The site on this leucine-responsive regulatory protein from Pseudomonadota poses a mixed chemical problem. An exposed strand edge offers backbone hydrogen bonds, while nearby methionines and phenylalanines offer greasy surface interspersed with charged groups. A binder has to cover the nonpolar parts without stranding polar atoms away from water.

The target sequence: MDDNFDDADRTILRLMQSDRRIGLEVMAEECGLSVPSVQRRQKRLKDAGVIKQEVAILDPARLDYNMTLIVLVELERESLQQLDMFRKLARNEPQVQQCYYVTGDADFILICTARDMQDFEELTHRLFFENSNVRRFRTSVTMERTKVGLTLPI

The starting design, an 88-residue minibinder: RSEELSEYLREALALIAEAIQEAAEKADEDDDDVSAPAEFEILKEDVRELLEELQELAEENNFDFTIVLIHEGGDRDFIEVEIEVFRR

Computed backbone of the complex, before any changes:
């Protein structure tokens, strides 16, 4: 497969990242292509893994997830086994939205969602007590979700 | 004996009030983006009330704040809290 993406491919990807719902007819018009041509390109991009998944983005406050918390985790021991145990715990925890293995004073950074502070304390018990290797963690309570997203500026 | 607020929460709110006053004084001196810290320990059970009180104070006094909660290893009843107060 050619790893180069032409202008039409980039336009399709850009439009698919938009907050607006867009149809194939709108994409075709923007690209100067037929609807079947846009469909073929979308399929190719999905099959190649360029489009990784398609999901709805929800407003947390409307679903009573009122807190976003940024957690810096320090481990006692950093053996490969201990790192993999923490990765698995984080992957399987629905309230952990993102988990990054990082350099610096912390080992992992988590982006978590919670309904309220009590719910977060229960989450910390699951993350902390099920993994005795956690030395400590520092949680920044988010005051404003000024910009949240994963869009690429392509 | 029954009290309105725990001793630890009461002291925390006093430290926050001092930080608010300090930030306000720095702002009056034409310092932009001035902040003041408050650091303390409170009972974990009091964190919710702390957040509610801080939000009310922020609205009443036109300031912003950041909060960091620090959980240490082991099973402790207390949590360390670091607050930075900003006038906006």
């Amino acid at each position: 497969m050619d790893d180069n993406f032409d202008d039409a491919d980039r336009t399709i990807l850009r439009l698919m990242q938009s907050d607006r719902r867009i149809g194939l007819e709108v994409m075709a018009e923007e690209c100067g292509l037929s609807v079947p041509s846009v469909q073929r390109r979308q399929k190719r991009l999905k099959d190649a893994g360029v489009i990784k998944q398609e999901v709805a983005i929800l407003d947390p406050a409307r679903l009573d997830y009122n807190m976003t918390l940024i957690v810096l985790v320090e481990l006692e021991r950093e053996s490969l086994q201990q790192l993999d145990m923490f990765r698995k715990l984080a992957r399987n925890e629905p309230q952990v939205q993102q988990c990054y293995y990082v350099t610096g004073d912390a080992d992992f950074i988590l982006i978590c969602t919670a309904r309220d502070m009590q719910d977060f304390e229960e989450l910390t018990h699951r993350l902390f007590f099920e993994n005795s290797n956690v030395r400590r963690f520092r949680t920044s309570v988010t005051m404003e979700r000024t910009k949240v997203g994963l869009t690429l500026p392509i | 004996r029954s009290e309105e607020l725990s001793e630890y929460l009461r002291e925390a709110l006093a430290l926050i009030a001092e930080a608010i006053q300090e930030a306000a004084e720095k702002a009056d001196e034409d310092d932009d983006d001035v902040s003041a810290p408050a650091e303390f320990e409170i009972l974990k059970e009091d964190v919710r009330e702390l957040l509610e009180e801080l939000q009310e104070l922020a609205e009443e006094n036109n300031f912003d704040f950041t909060i960091v909660l620090i959980h240490e290893g082991g099973d402790r009843d207390f949590i360390e809290v670091e607050i930075e107060v900003f006038r906006r």

All structures and outcomes here are computed predictions, and none has been measured.

The binder's second strand pairs with the target's edge: I67, L69, H71 and G73 make backbone hydrogen bonds to target V141, T139, F137 and R135, respectively. Its second helix lies against target M117. Mutations always belong to the binder, and each design is compared with the working design, the best so far.

## Design 1: K44A, R48A, E72A

On helix 2, K44 grazes target E121 and R48 grazes target M117, while strand residue E72 forms a salt bridge with target R136. The model predicts essentially unaltered binding, and the working design stays. The bridge disappears, but A48 settles against M117 and binder R76 meets target F129. Either the bridge is worth little or these gains offset it.

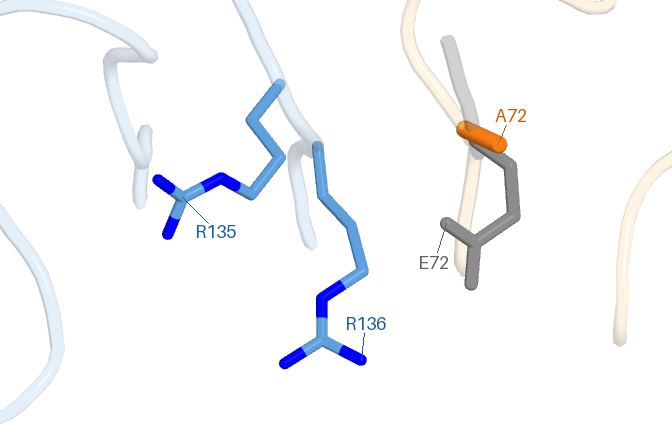
E72A beside target R135 and R136, with the old side chain gray, the new one orange and target residues blue. Each close-up shows one of several predicted models, with close polar atoms joined by dashes; the text goes by what most predictions agree on, which may be fewer bonds.

## Design 2: F65Y, I67V, D75S

On the pairing strand, F65 rests on target M143 and I67 on target V141; loop residue D75 has no steady partner. Predicted affinity decreases, and the mutations are dropped. Y65 scarcely reaches M143, and the shorter V67 keeps its backbone bond but loses side-chain packing. Thinner nonpolar contact at this end is the likely cost.

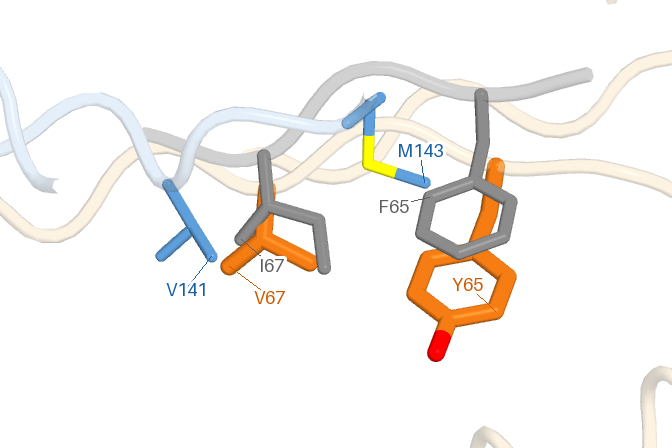
I67V and F65Y near target V141 and M143.

## Design 3: L69D, I70L

L69 lies against target M117 and V141, and its strand neighbor I70 against target R138. The computed interface is likely far worse than the working design's, so neither mutation is kept. The model finds no reliable binding arrangement. Aspartate is the main suspect, since burying a carboxylate among nonpolar groups strips away its water without supplying a partner.

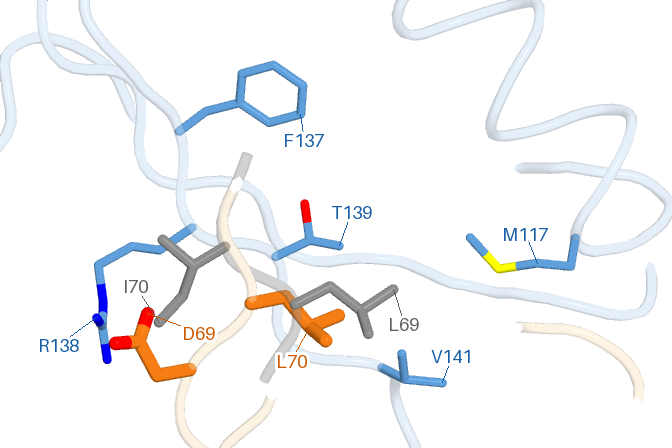
L69D and I70L laid onto the earlier design's pose, with target M117, R138 and V141.

## Design 4: R48P, L51Y

R48 and L51, both on helix 2, only brush target M117, with L51 also just reaching target M67. The model predicts greatly improved binding, and this becomes the working design. P48 packs against target M117 and Q118, while Y51 spans M67, M117 and V141. The ring plausibly fills space that leucine leaves open, though the two mutations share the result. The gain comes despite L69 losing V141 and E72 losing R136.

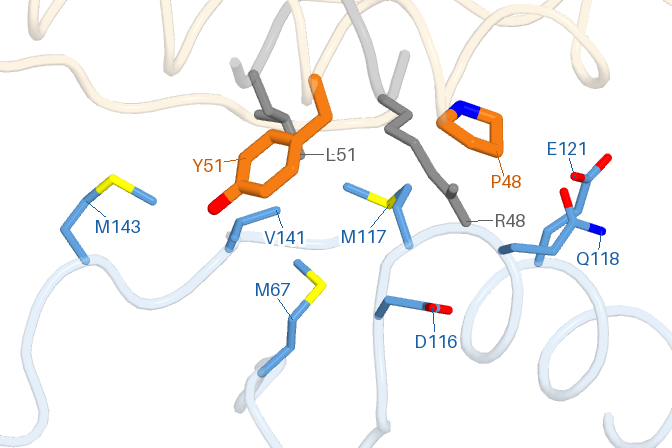
L51Y and R48P among target M67, M117, Q118 and V141.

## Design 5: I67W, E82S

I67 contacts target V141, and E82, on strand 3, forms a salt bridge with target R138. Affinity is expected to fall, so the working design stands. W67 still covers V141, but binder Y51 loses that residue, and binder T66 replaces F65 against target M143. The bulky indole may displace its neighbors, and the bridge missing from S82 may also count.

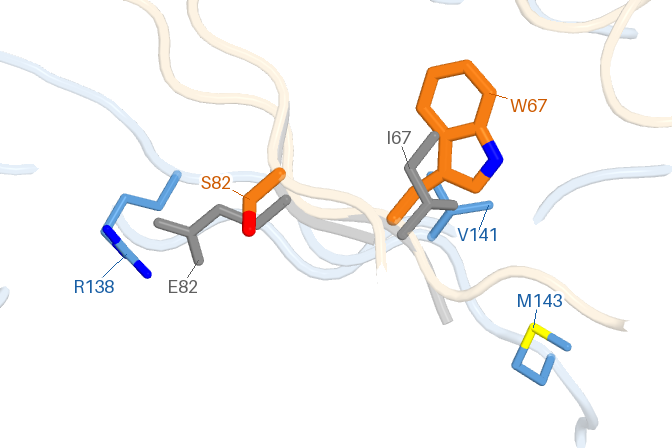
I67W and E82S with target R138, V141 and M143.

## Design 6: V68W, H71W, G73W

Strand residues V68 and H71 pack against target R138 and F137, respectively, and loop residue G73 offers only its backbone bond to target R135. The modelled interface is likely worse, and the mutations are discarded. Yet each tryptophan adds contacts: W68 reaches target L72, T139 and S140, W71 reaches F129, and W73 lies on R135. Binder E82 loses its salt bridge. Three large rings may strain the strand pairing, but the contacts do not settle the cause.

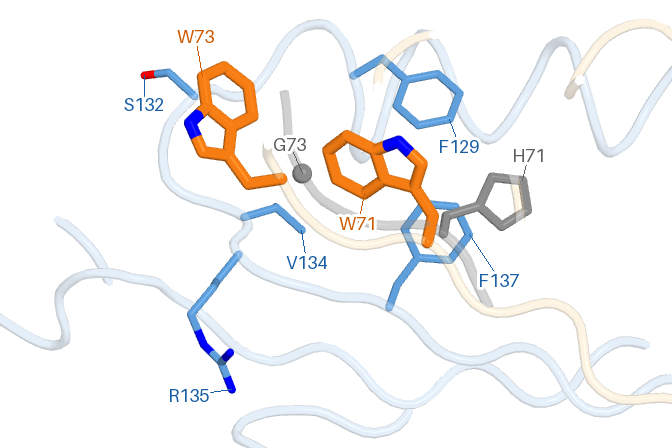
H71W and G73W near target F129, R135 and F137.

## Design 7: Y51I, E82G

Y51 covers target M67, M117 and V141, while E82 pairs with target R138. The model predicts severely impaired binding, and both mutations are set aside. I51 retains only M117, and G82 contacts nothing, although binder E72 regains its bridge to target R136. Design 5 also removes E82 and suffers less, which points toward the missing ring, though glycine could also loosen strand 3.

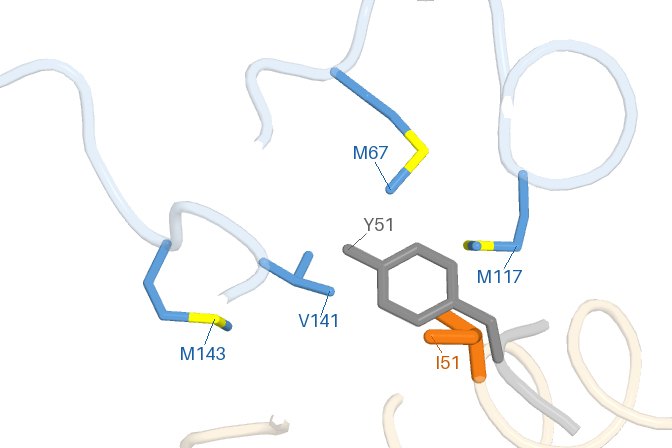
Y51I facing target M67, M117 and V141.

## Design 8: K44R, E72D, G73L

K44 lightly touches target E121, E72 skims target R135 and R136, and G73 bonds to the R135 backbone. Predicted affinity increases, making this the working design. R44 forms a salt bridge with E121, hydrogen-bonds to target H125 and packs on F129. L73 keeps the backbone bond and nestles among target F129, V134, R135 and F137, while D72 remains peripheral. Arginine's reach and leucine's fit on this greasy patch are both plausible contributors.

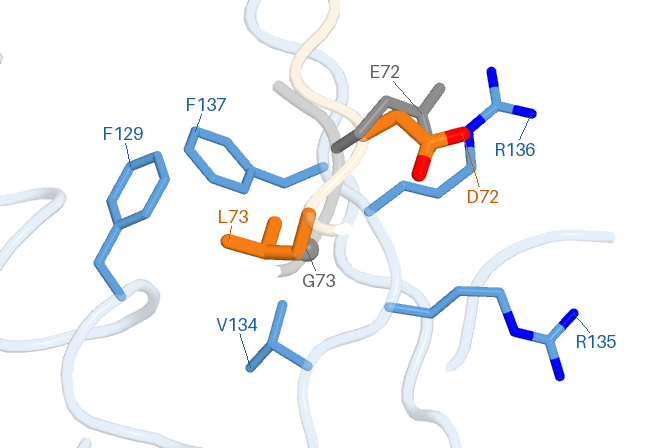
G73L and E72D with target F129, V134, R135, R136 and F137.

## Design 9: E4N, E41R, I79V

E4 in a loop, E41 on strand 1 and I79 on strand 3 have no steady target contacts. The predicted interface is likely better, and all three mutations are carried forward. The new residues make no steady contacts either, so direct interactions cannot explain the gain. A change in the binder's fold or overall charge is possible.

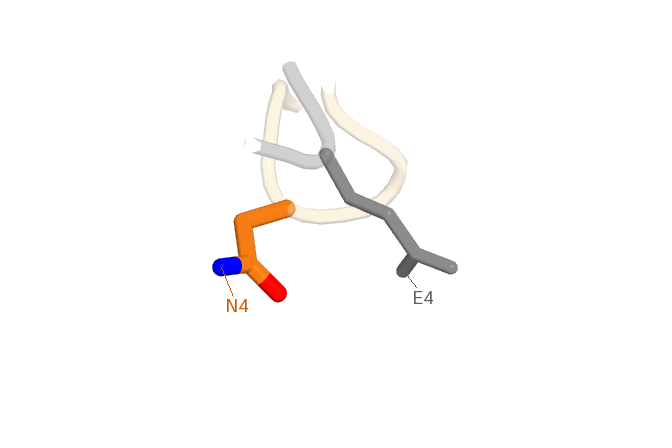
E4N, with no target residue close enough to be drawn.

## Design 10: A27V, E45S, L57R

A27 on helix 1, and E45 and L57 on helix 2, all lack steady target partners. Modelled binding is about unchanged, and design 9 remains the working design. The replacements also stay clear of the target, which probably explains the tolerance.

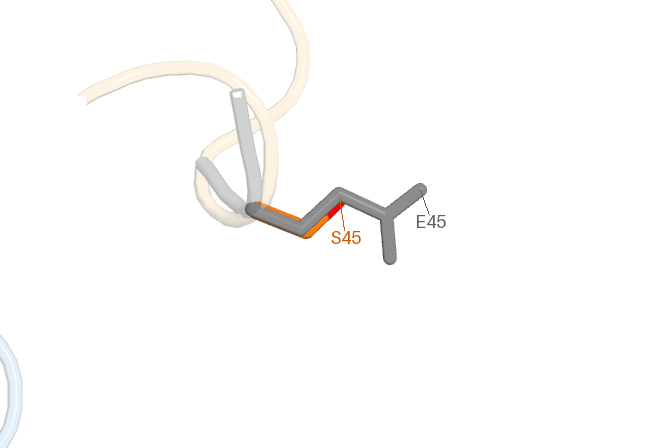
E45S, with no target residue near enough to appear.

## Design 11: Y51W, I70L, E82N

Y51 spans target M67, M117 and V141, I70 rests on target R138, and E82 now only grazes that arginine. Predicted affinity is maintained, and nothing is adopted. W51 covers the same patch, suggesting that either large aromatic serves, while N82 has no partner. L70 still packs on R138, which strengthens the case against L69D in design 3.

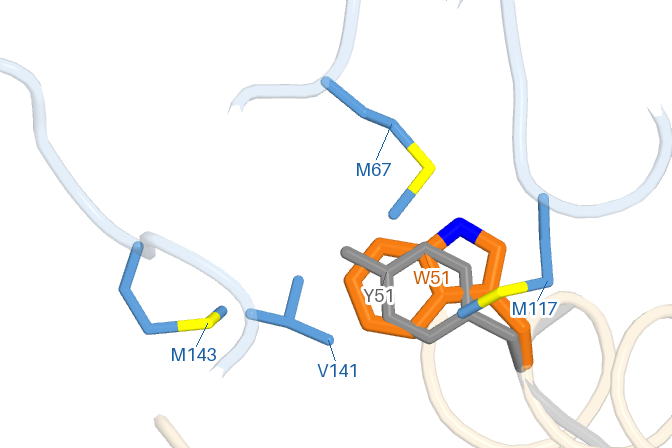
Y51W against target M67, M117 and V141.

## Design 12: Y51V, L69Y, H71V

Y51 occupies its nonpolar patch, L69 touches target M117, and H71 contacts target F129 and F137. The computed interface is likely much worse, so the working design holds. V51 keeps only M117, whereas Y69 and V71 preserve their contacts and backbone bonds. Binder V47 also loses M117, and binder R76 loses its hydrogen bond to the F129 backbone. The echo of design 7 implicates shrinking position 51, though Y69 may contribute.

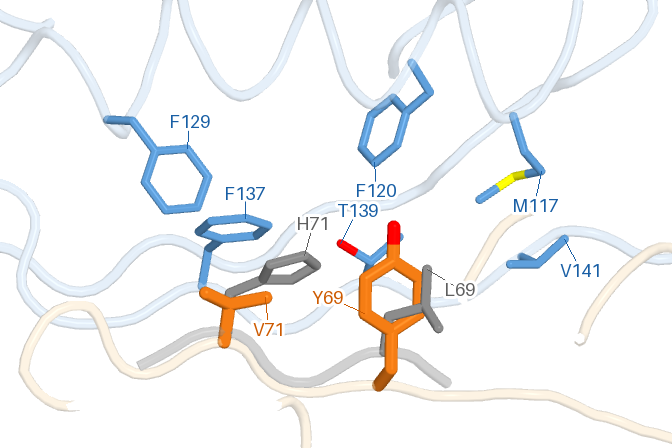
L69Y and H71V near target M117, F129, F137 and T139.

## Design 13: I70T, V85I

I70 packs against target R138, while V85 on strand 3 has no steady contact. The model predicts about the same binding, and neither mutation is retained. I85 stays uninvolved, and T70 hydrogen-bonds to R138, apparently an even trade for the packing.

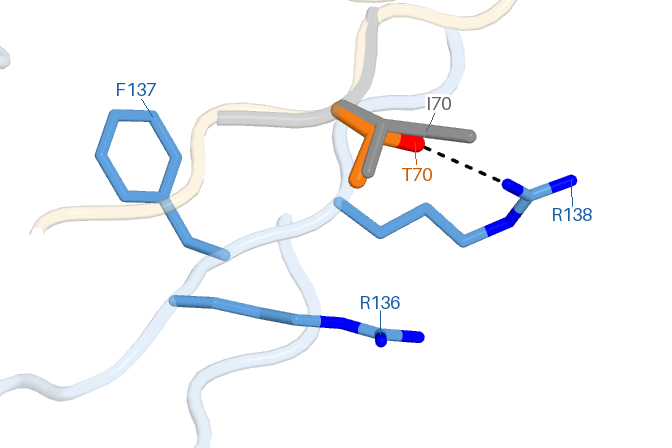
I70T beside target R136, F137 and R138.

## Design 14: R44W, I67F, L69Y

R44 hydrogen-bonds to target H125 and lies on F129; I67 and L69 contact target V141 and M117, respectively. Expected affinity drops, and the mutations are left behind. W44 keeps packing but loses the hydrogen bond. F67 reaches M117, and Y69 shifts toward target F120, F137 and T139. Binder F65 loses target M143, and R76 again loses its backbone partner. Crowding along the strand could be responsible, as could the lost polar contacts.

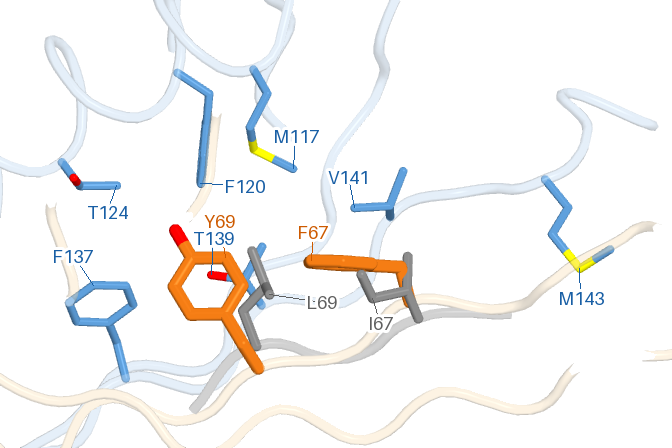
L69Y and I67F among target M117, F120, F137, T139 and V141.

## Design 15: E53I, I70T

E53 on helix 2 has no steady partner, and I70 lies on target R138. The predicted interface is likely on a par with the working design, which stays. I53 makes no contact, and T70 repeats its hydrogen bond, again suggesting an even exchange.

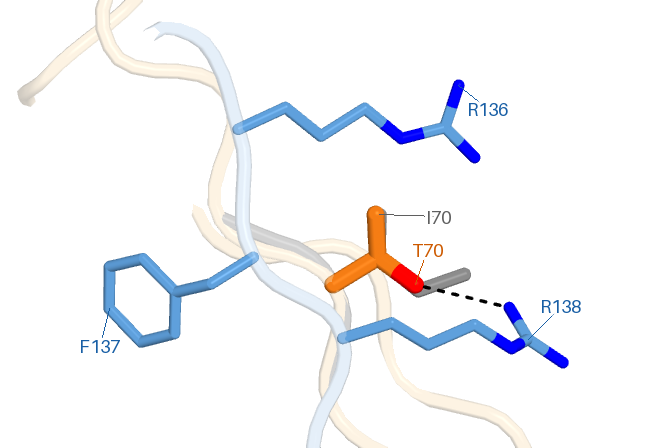
I70T with target R136, F137 and R138.

## Design 16: I70T, R76P

I70 contacts target R138, while loop residue R76 packs on target F129 and hydrogen-bonds to its backbone. Binding is predicted to stay roughly level, so neither mutation is taken up. T70 bonds to R138, and P76 hardly touches F129. The R76 contacts therefore look dispensable, and their loss is unlikely to explain designs 12 and 14.

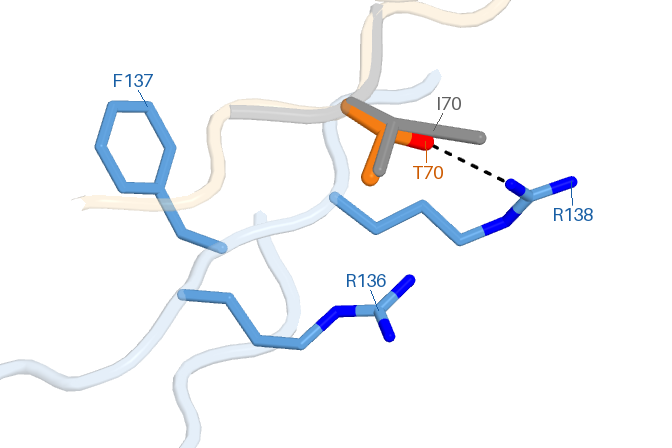
I70T next to target R136, F137 and R138.

## Design 17: P48R, R76P

P48 sits against target M117 and Q118, and R76 against target F129. Computed affinity holds about steady, leaving the working design in place. R48 keeps both contacts and adds a backbone hydrogen bond with target E121, while P76 largely leaves F129 and binder F65 loses target M143. Since arginine can return at little apparent cost, L51Y probably supplies most of design 4's gain.

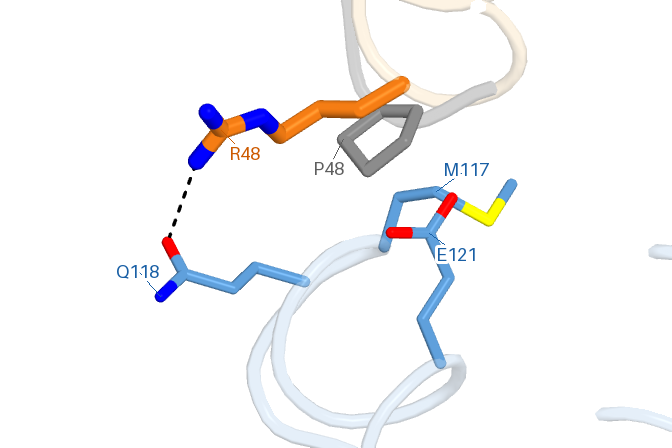
P48R near target M117, Q118 and E121.

## What this target asks of a binder

Design 9 is the best overall, with a confidently modelled interface and far better predicted binding than the start. It carries E4N, E41R, K44R, R48P, L51Y, E72D, G73L and I79V.

Its sequence: RSENLSEYLREALALIAEAIQEAAEKADEDDDDVSAPAEFRILREDVPELYEELQELAEENNFDFTIVLIHDLGDRDFVEVEIEVFRR

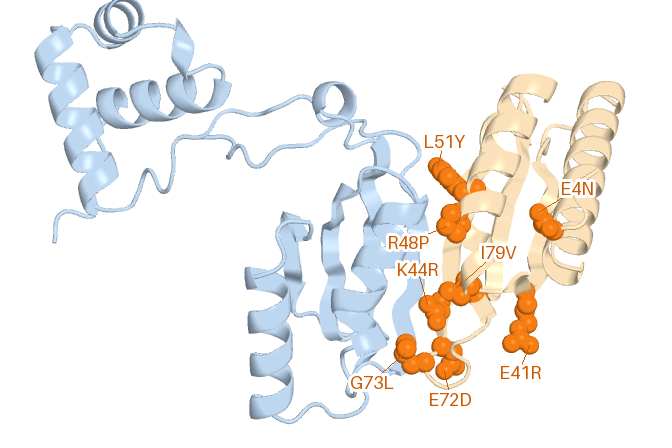
The whole final complex, with the target pale blue, the binder pale orange and side chains that differ from the start as orange spheres.

The predictions favor an intact strand pairing through binder positions 67, 69, 71 and 73, backed by a large aromatic, tyrosine or tryptophan, at 51 to cover target M67, M117 and V141. They favor medium aliphatic side chains at 67 and 69, with F65 against target M143 and V47 against target M117. At the other end, the favored combination is L73 beside target F129 and F137, with R44 reaching target H125 and F129. Binder positions 48, 70 and 76 appear tolerant, and the salt bridge to target R136 seems optional.

The predictions argue against a charge at 69, a small branched residue at 51, and several bulky aromatics along the pairing strand. Because these mutations come in combinations, each preference is an inference, but together they favor side chains sized to the available space over simply adding contacts.